Client: How does a binder grip a site where greasy side chains lie among acidic ones and exposed backbone? My target is a DUF2829 domain-containing protein from Alphaproteobacteria, and I have a 79-residue minibinder.

Target: MGMGRKGEDGDTASEDQTVVGPATFGLDFGDALRALKRGERVCRAGWNGKSMWLAKTPGSIVPATAASRTGALLAYVEAESVEEVRILPHIDMRAADGSLVIGWLASQTDMLAEDWMIVPADAA

Starting binder: SNLSFPQRVFLQNLREAVERIRAAAAEAGGPGRERRYRELMRAIFREHPAGLRYARKLRRIPLSDDNRRLADDVLRAAQ

Predicted complex (target, then binder):
């Protein structure tokens, strides 16, 4: 059984791992999705709008009695005659005007972009 | 601030990346710390495709004096 690898116990190998690539900027959409799943907010460098960003909302189970007086949840509860509703996870957008859009729709341009960034927790 | 939100996020991420590079250069050894810093900056902002694209976008951002040294270092590395 020969020596297979360059099995060097190299001290130098560990130094470069902390600097491998830009960890929070210049991301593609796959990296942005992984960041969203970790609970980070993301945005694109090329978005010219004001404070636009995305965040993931985890799924939940909501009792039917919590449905508002109007809206899609109420309509679902009435149509399906259920005691609770499972709401799937979704990605939501802080829109440029400050409103929150529940259910961000990814464009092809966004999905193919490589200028995604993670929004730091202390960013205003 | 005169910067837009994505410009602020861009600059903060860039600053944090450069700070990580400085920390790595300091850990590599005392003598030659500045040489190691410049080598790592080139690796990230010239040789890594995502880093180079990021550095090139820096030219489009109106920079205050607070960010001038950061920008100069990155643009020099990406040159």
């Amino acid at each position: 059984m020969g020596m297979g690898r360059k099995g060097e116990d190299g001290d130098t190998a560990s130094e470069d791992q902390t600097v491998v690539g830009p960890a929070t900027f210049g991301l593609d959409f796959g990296d942005a999705l992984r960041a969203l799943k970790r609970g980070e907010r993301v945005c694109r460098a090329g978005w010219n709008g004001k404070s636009m960003w995305l965040a993931k909302t985890p799924g939940s189970i909501v009792p039917a009695t919590a449905a508002s007086r109007t809206g899609a949840l109420l309509a679902y509860v009435e149509a399906e005659s259920v005691e609770e509703v499972r709401i799937l996870p979704h990605i939501d957008m802080r829109a440029a005007d400050g409103s929150l859009v529940i259910g961000w729709l990814a464009s092809q341009t966004d999905m193919l972009a490589e200028d995604w960034m993670i929004v730091p927790a202390d960013a205003a | 601030s005169n910067l837009s939100f994505p410009q602020r996020v861009f600059l903060q991420n860039l600053r944090e990346a450069v700070e990580r590079i400085r920390a790595a250069a300091a850990e590599a050894g005392g003598p030659g710390r500045e040489r190691r810093y410049r080598e790592l900056m080139r690796a990230i902002f010239r040789e890594h495709p995502a880093g180079l694209r990021y550095a090139r976008k820096l030219r489009r951002i109106p920079l205050s004096d607070d960010n001038r040294r950061l920008a100069d270092d990155v643009l020099r590395a990406a040159q």

Consultant: It has to cover nonpolar surface while leaving polar groups either paired or in water. The structures and binding changes here are all computed, not measured. Each trial is compared with the baseline, the best design so far.

Client: Classify the effect of binder substitutions Phe5Tyr + Val9Asp + Glu16Met + Phe45Met on binding as increased, decreased, or unchanged.

Consultant: Greatly decreased, in the prediction, with no reliable pose. In the baseline, Val9 in helix 1 rests against target Cys43, Met117 and Val119. Burying a charge there is probably costly, though any of the substitutions could contribute.

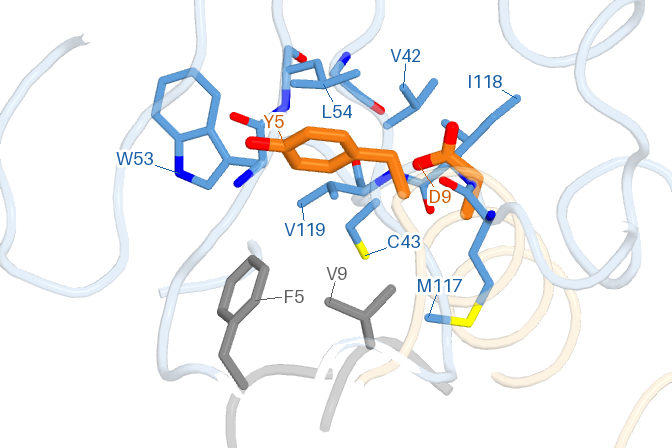
Phe5Tyr + Val9Asp overlaid on the baseline pose near target Cys43, Trp53 and Val119, with old side chains gray, new ones orange and target residues blue. Here and below, any dashes link polar atoms that lie close in one sampled model; the text follows the consensus of the predictions, so the two can differ.

Client: Is Leu14Ile + Ile44Val + Ala50Met + Arg53Glu affinity-enhancing, affinity-reducing, or neutral?

Consultant: Affinity-reducing, as modelled, and its placement is uncertain. Arg53 in helix 3 forms a salt bridge with target Glu114, so charge reversal is one plausible cause.

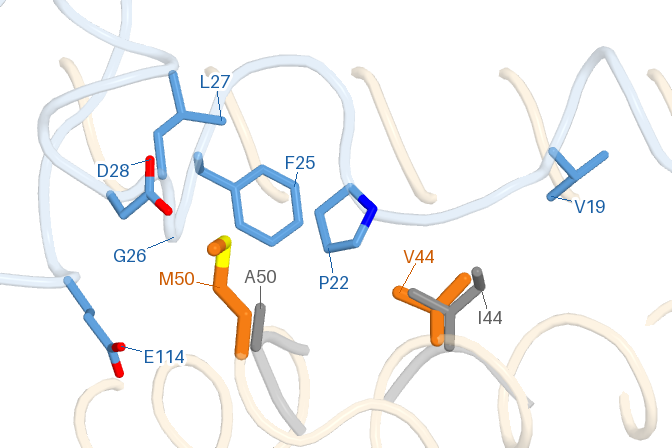
Ile44Val + Ala50Met overlaid on the baseline pose near target Pro22, Phe25 and Glu114.

Client: Can you tell me whether His48Gln + Ala55Val improves or worsens binding?

Consultant: It greatly improves predicted binding and becomes the baseline. The pose shifts, and binder loop residue 48 moves from target Pro22 to Phe25. Binder Phe10 gains contact with that ring as Asn13 and Ala17 lose it, while binder Arg20 and Ile21 reach target Val20. Val55 makes no lasting target contact, but neither substitution can be credited alone.

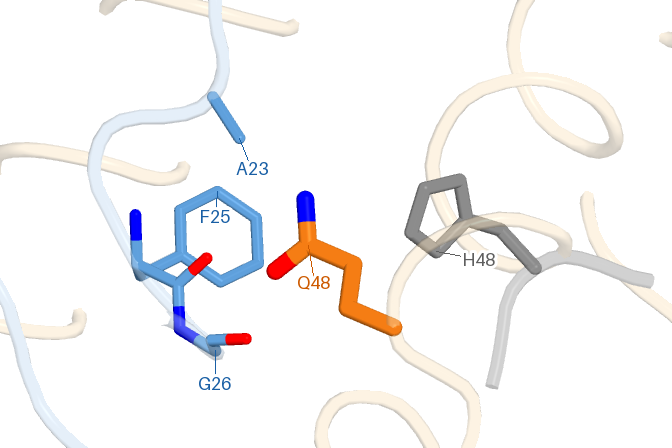
His48Gln near target Ala23, Phe25 and Gly26, with the old binder overlaid on the new pose.

Client: Does Asn13Met + Arg20Trp + Ile44Pro + Phe45Tyr leave binding increased, decreased, or unchanged?

Consultant: Predicted binding is sharply decreased, with no dependable pose. Methionine cannot reproduce Asn13's hydrogen bonds to target Thr24 and the Ile118 backbone, and proline may distort helix 2.

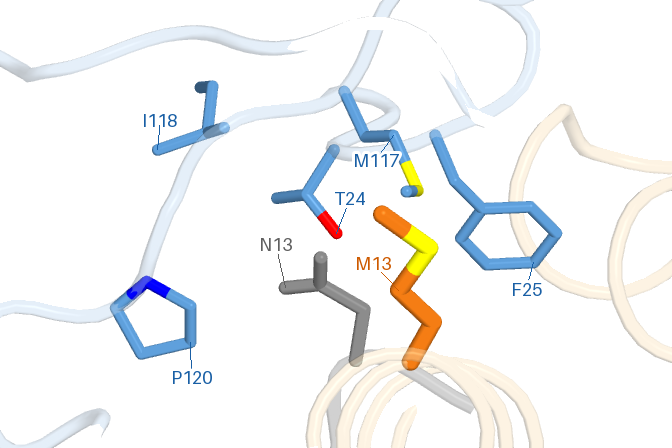
Asn13Met overlaid on the baseline pose near target Thr24 and Ile118.

Client: Classify Phe5Lys + Val9Phe as affinity-enhancing, affinity-reducing, or neutral.

Consultant: Strongly affinity-reducing, by prediction. Phe5 lies against target Cys43, Ser51, Trp53 and Val119, whereas lysine keeps only Ser51. Phe9 reaches further, to target Pro120 and Ala123, but binder Asn13 loses its bond to target Thr24. Lost aromatic packing or crowding could be responsible.

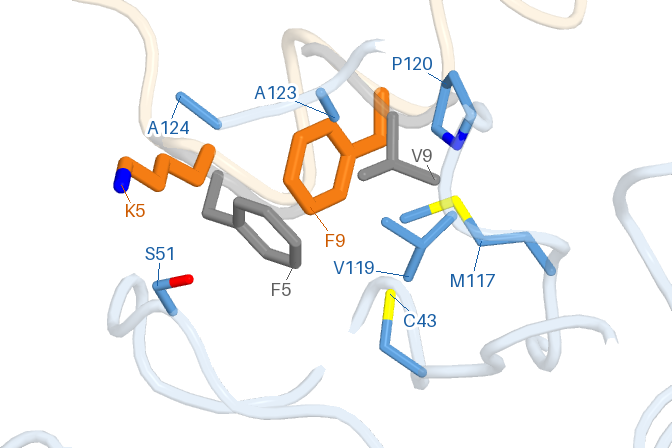
Phe5Lys + Val9Phe beside target Cys43, Ser51, Val119 and Pro120.

Client: Does Arg20Lys + Glu39Asp improve or worsen binding?

Consultant: Neither; the prediction looks neutral, so the baseline stays. Lys20 touches target Val20 instead of hydrogen-bonding to its backbone, and binder Arg36 loses its salt bridge to target Asp16. A new bond from binder Gln48 to the target's Phe25 backbone may compensate.

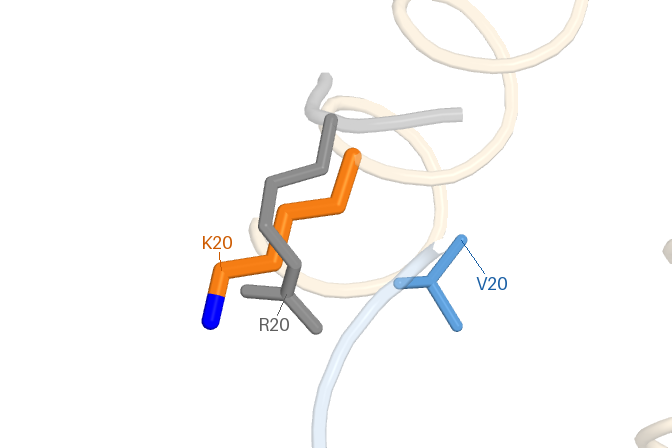
Arg20Lys beside target Val20.

Client: How would you classify the effect of Leu14Ile + Arg20Met + Phe45Ile + Glu47Gln?

Consultant: Computed binding is greatly decreased. Ile14 still meets target Phe25, but residue 45 in helix 2 lets go of it. Met20 trades the bond to target Val20 for contact with target Met1. Either loss could matter.

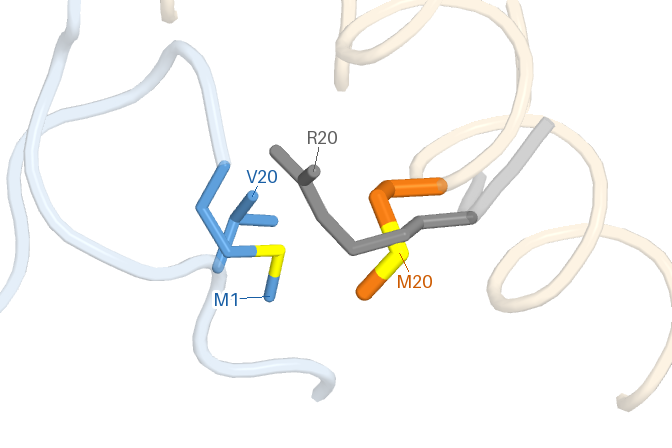
Arg20Met with target Met1 and Val20.

Client: Is Phe10Val affinity-enhancing, affinity-reducing, or neutral?

Consultant: Affinity-reducing, as predicted for this substitution alone. Valine still touches target Phe25 and Met117 from helix 1, but presumably fills the space between them less fully than a ring.

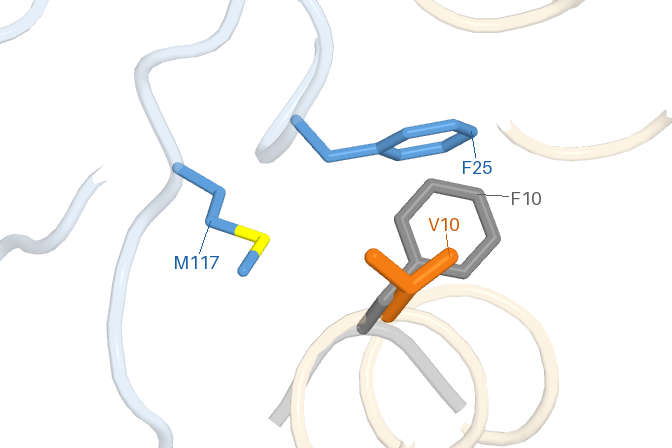
Phe10Val beside target Phe25 and Met117.

Client: Can you tell me whether Asn13Asp + Tyr54Phe improves or worsens binding?

Consultant: It worsens modelled binding considerably, leaving the pose unsettled. Aspartate lacks the hydrogen-bond donor of asparagine, which may matter beside the target's Ile118 backbone. However, binder Tyr54, against target Ala45, also loses its hydroxyl.

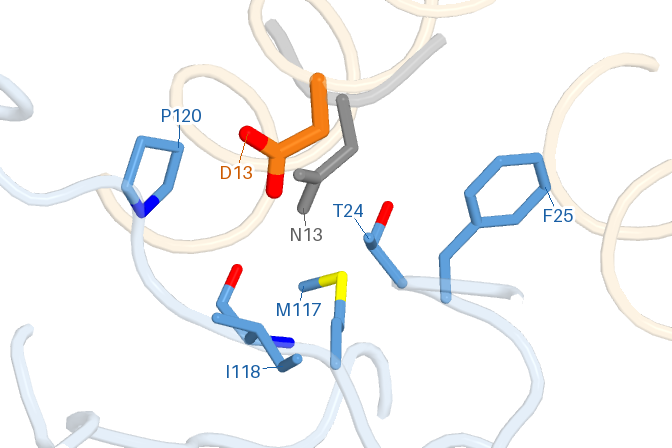
Asn13Asp overlaid on the baseline pose near target Thr24 and Ile118.

Client: With Phe10Ser + Asn13Gly + Leu14Phe + Arg36Glu, is binding increased, decreased, or unchanged?

Consultant: Greatly decreased, by prediction, with no trustworthy placement. The binder gives up the Phe10 ring and the Asn13 amide, and residue 36 probably repels its former partner, target Asp16.

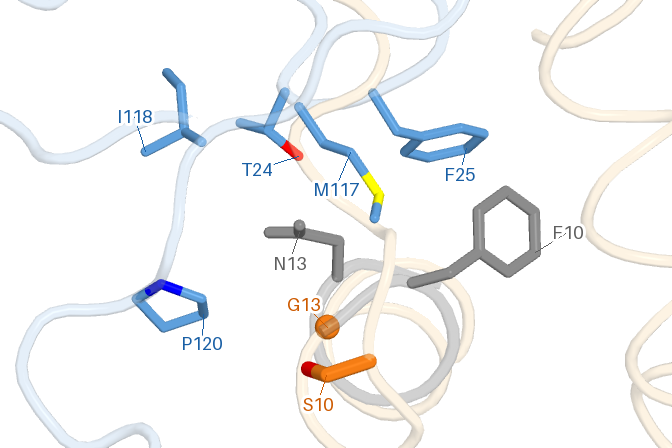
Phe10Ser + Asn13Gly overlaid on the baseline pose near target Phe25, Met117 and Ile118.

Client: Classify Asn13Ala by its effect on affinity.

Consultant: Affinity-reducing, in the prediction. Alanine only grazes target Thr24 and Phe25, and the hydrogen bonds to Thr24 and Ile118 disappear. This suggests that the amide itself is useful.

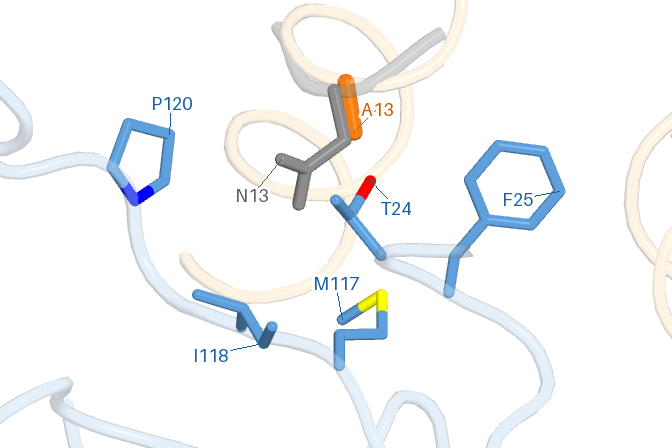
Asn13Ala near target Thr24, Phe25 and Ile118.

Client: Does Pro6Ile improve or worsen binding?

Consultant: Neither; predicted binding is similar, and proline stays. Early in helix 1, Pro6 touches target Ala45, and isoleucine adds Cys43, Trp47 and Asn48. Binder Phe5 loses target Cys43, however, perhaps offsetting the gain.

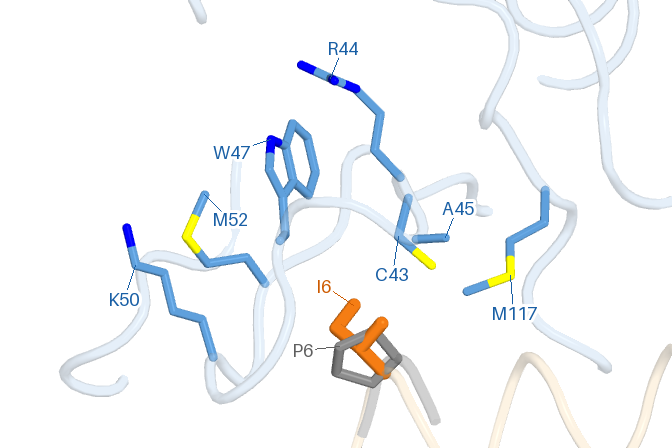
Pro6Ile beside target Cys43, Ala45 and Trp47.

Client: Classify the effect of Ile44Leu as increased, decreased, or unchanged binding.

Consultant: Increased, as computed, making this the baseline. Leucine keeps the helix 2 contact with target Val20 and adds Phe25. Branching further from the backbone apparently lets a side chain of the same size span both.

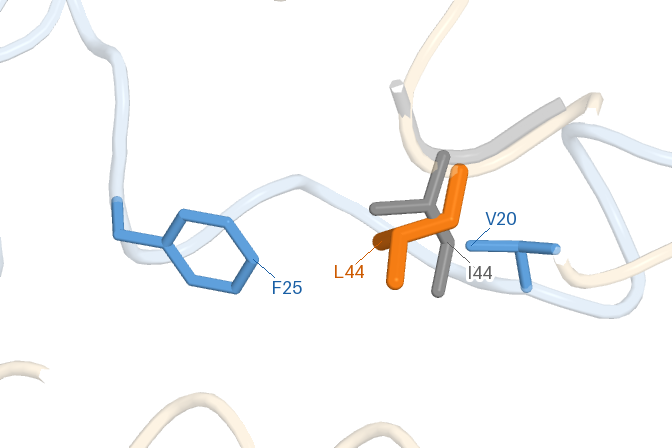
Ile44Leu with target Val20 and Phe25.

Client: Is Ala71Val affinity-enhancing, affinity-reducing, or neutral?

Consultant: Neutral, in the prediction, so the baseline stands. Neither side chain at this helix 4 position steadily engages the target.

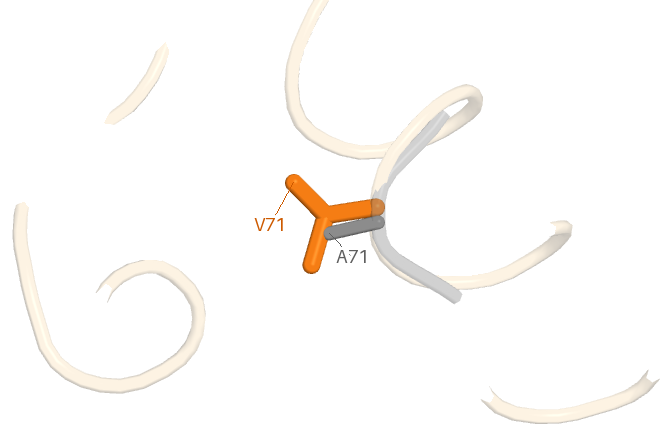
Ala71Val, with no target residue near enough to show.

Client: Can you tell me whether Val9Ile improves or worsens binding?

Consultant: Neither, as modelled, and the baseline is unchanged. Isoleucine retains target Cys43, Met117 and Val119 and adds Pro120, so there seems to be room for the extra carbon.

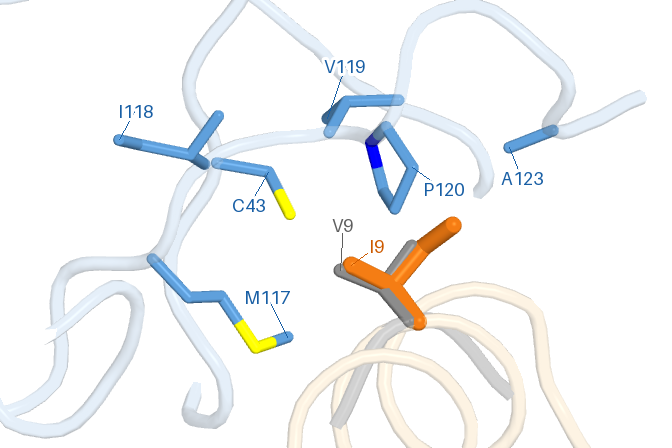
Val9Ile among target Cys43, Met117, Val119 and Pro120.

Client: What is the effect of Phe5Val + Val9Ile + Phe10Trp + Arg36Asn on binding?

Consultant: A large predicted decrease, without a convincing pose. Since Val9Ile is tolerated alone, suspicion falls on shrinking binder Phe5, enlarging Phe10 or removing the salt bridge to target Asp16.

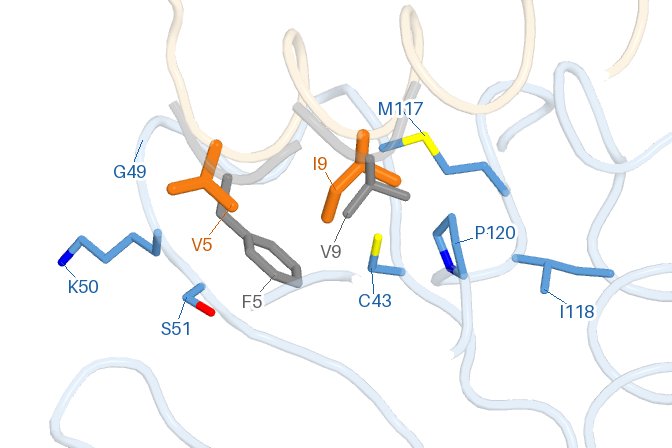
Phe5Val + Val9Ile near target Cys43, Ser51 and Met117.

Client: Classify Val9Ile + Glu47Gly + Gln48His + Ala71Val as affinity-enhancing, affinity-reducing, or neutral.

Consultant: Affinity-enhancing, by prediction, and it becomes the baseline. The restored His48 trades target Phe25 for Ala23, keeps Gly26 and now hydrogen-bonds to its backbone. Ile9 exchanges target Cys43 for Pro120, and binder Asn13 loses its bond to target Thr24. Gly47 and Val71 make no persistent target contact. Val9Ile and Ala71Val are each neutral alone, which points toward the loop substitutions, although the combination may matter.

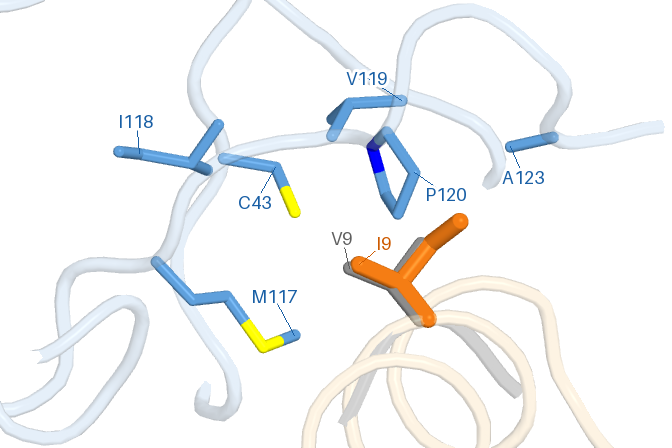
Val9Ile beside target Met117, Val119 and Pro120.

Client: Does Phe5Ser + Arg8Leu + Arg20Trp + Arg46Asp improve or worsen binding?

Consultant: It worsens expected binding greatly, and no clear pose emerges. Binder Arg8 and Arg46 only brush the target, so losing the Phe5 ring and Arg20's bond to target Val20 seems the likelier explanation.

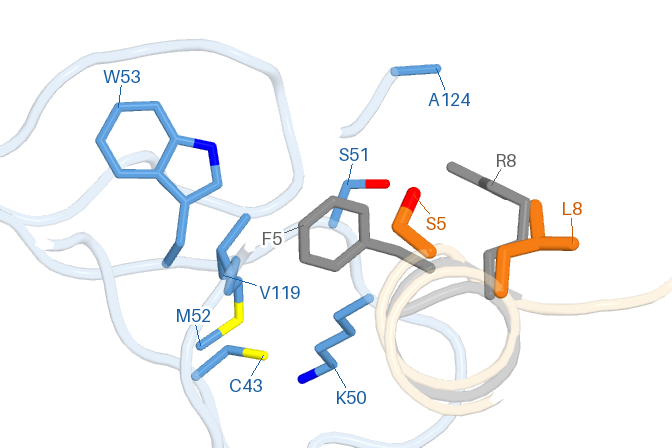
Phe5Ser + Arg8Leu overlaid on the baseline pose near target Trp53, Val119 and Ala124.

Client: Which design is best overall?

Consultant: The one carrying Val9Ile + Ile44Leu + Glu47Gly + Ala55Val + Ala71Val, with residue 48 back at histidine. Its predicted binding is far better than the starting design's, and its interface is modelled with confidence.

Final binder: SNLSFPQRIFLQNLREAVERIRAAAAEAGGPGRERRYRELMRALFRGHPAGLRYVRKLRRIPLSDDNRRLVDDVLRAAQ

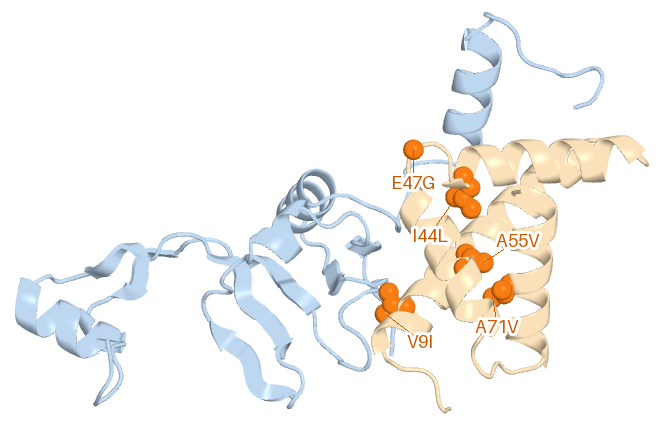
The whole final complex, with the target pale blue, the binder pale orange and side chains that differ from the start as orange spheres.

Client: What does this target want from a binder?

Consultant: The predictions favor nonpolar packing on two patches. Against the target's strands and neighboring Val119, they favor an aromatic ring at binder position 5 and valine or isoleucine at 9. Around target Phe25, they favor binder Phe10, Leu14, Leu44 and Phe45. The preferred polar contacts are binder Asn13, Arg20 and His48 bonding to the target backbone, and Arg36 pairing with target Asp16.

Single substitutions support Phe10, Asn13 and Leu44 most directly, while the rest depends largely on contacts and grouped substitutions. Avoid shrinking the interface rings, replacing the Asn13 amide, putting charge at positions 5 or 9, or reversing a salt bridge. Extra contacts alone do not ensure better predicted binding.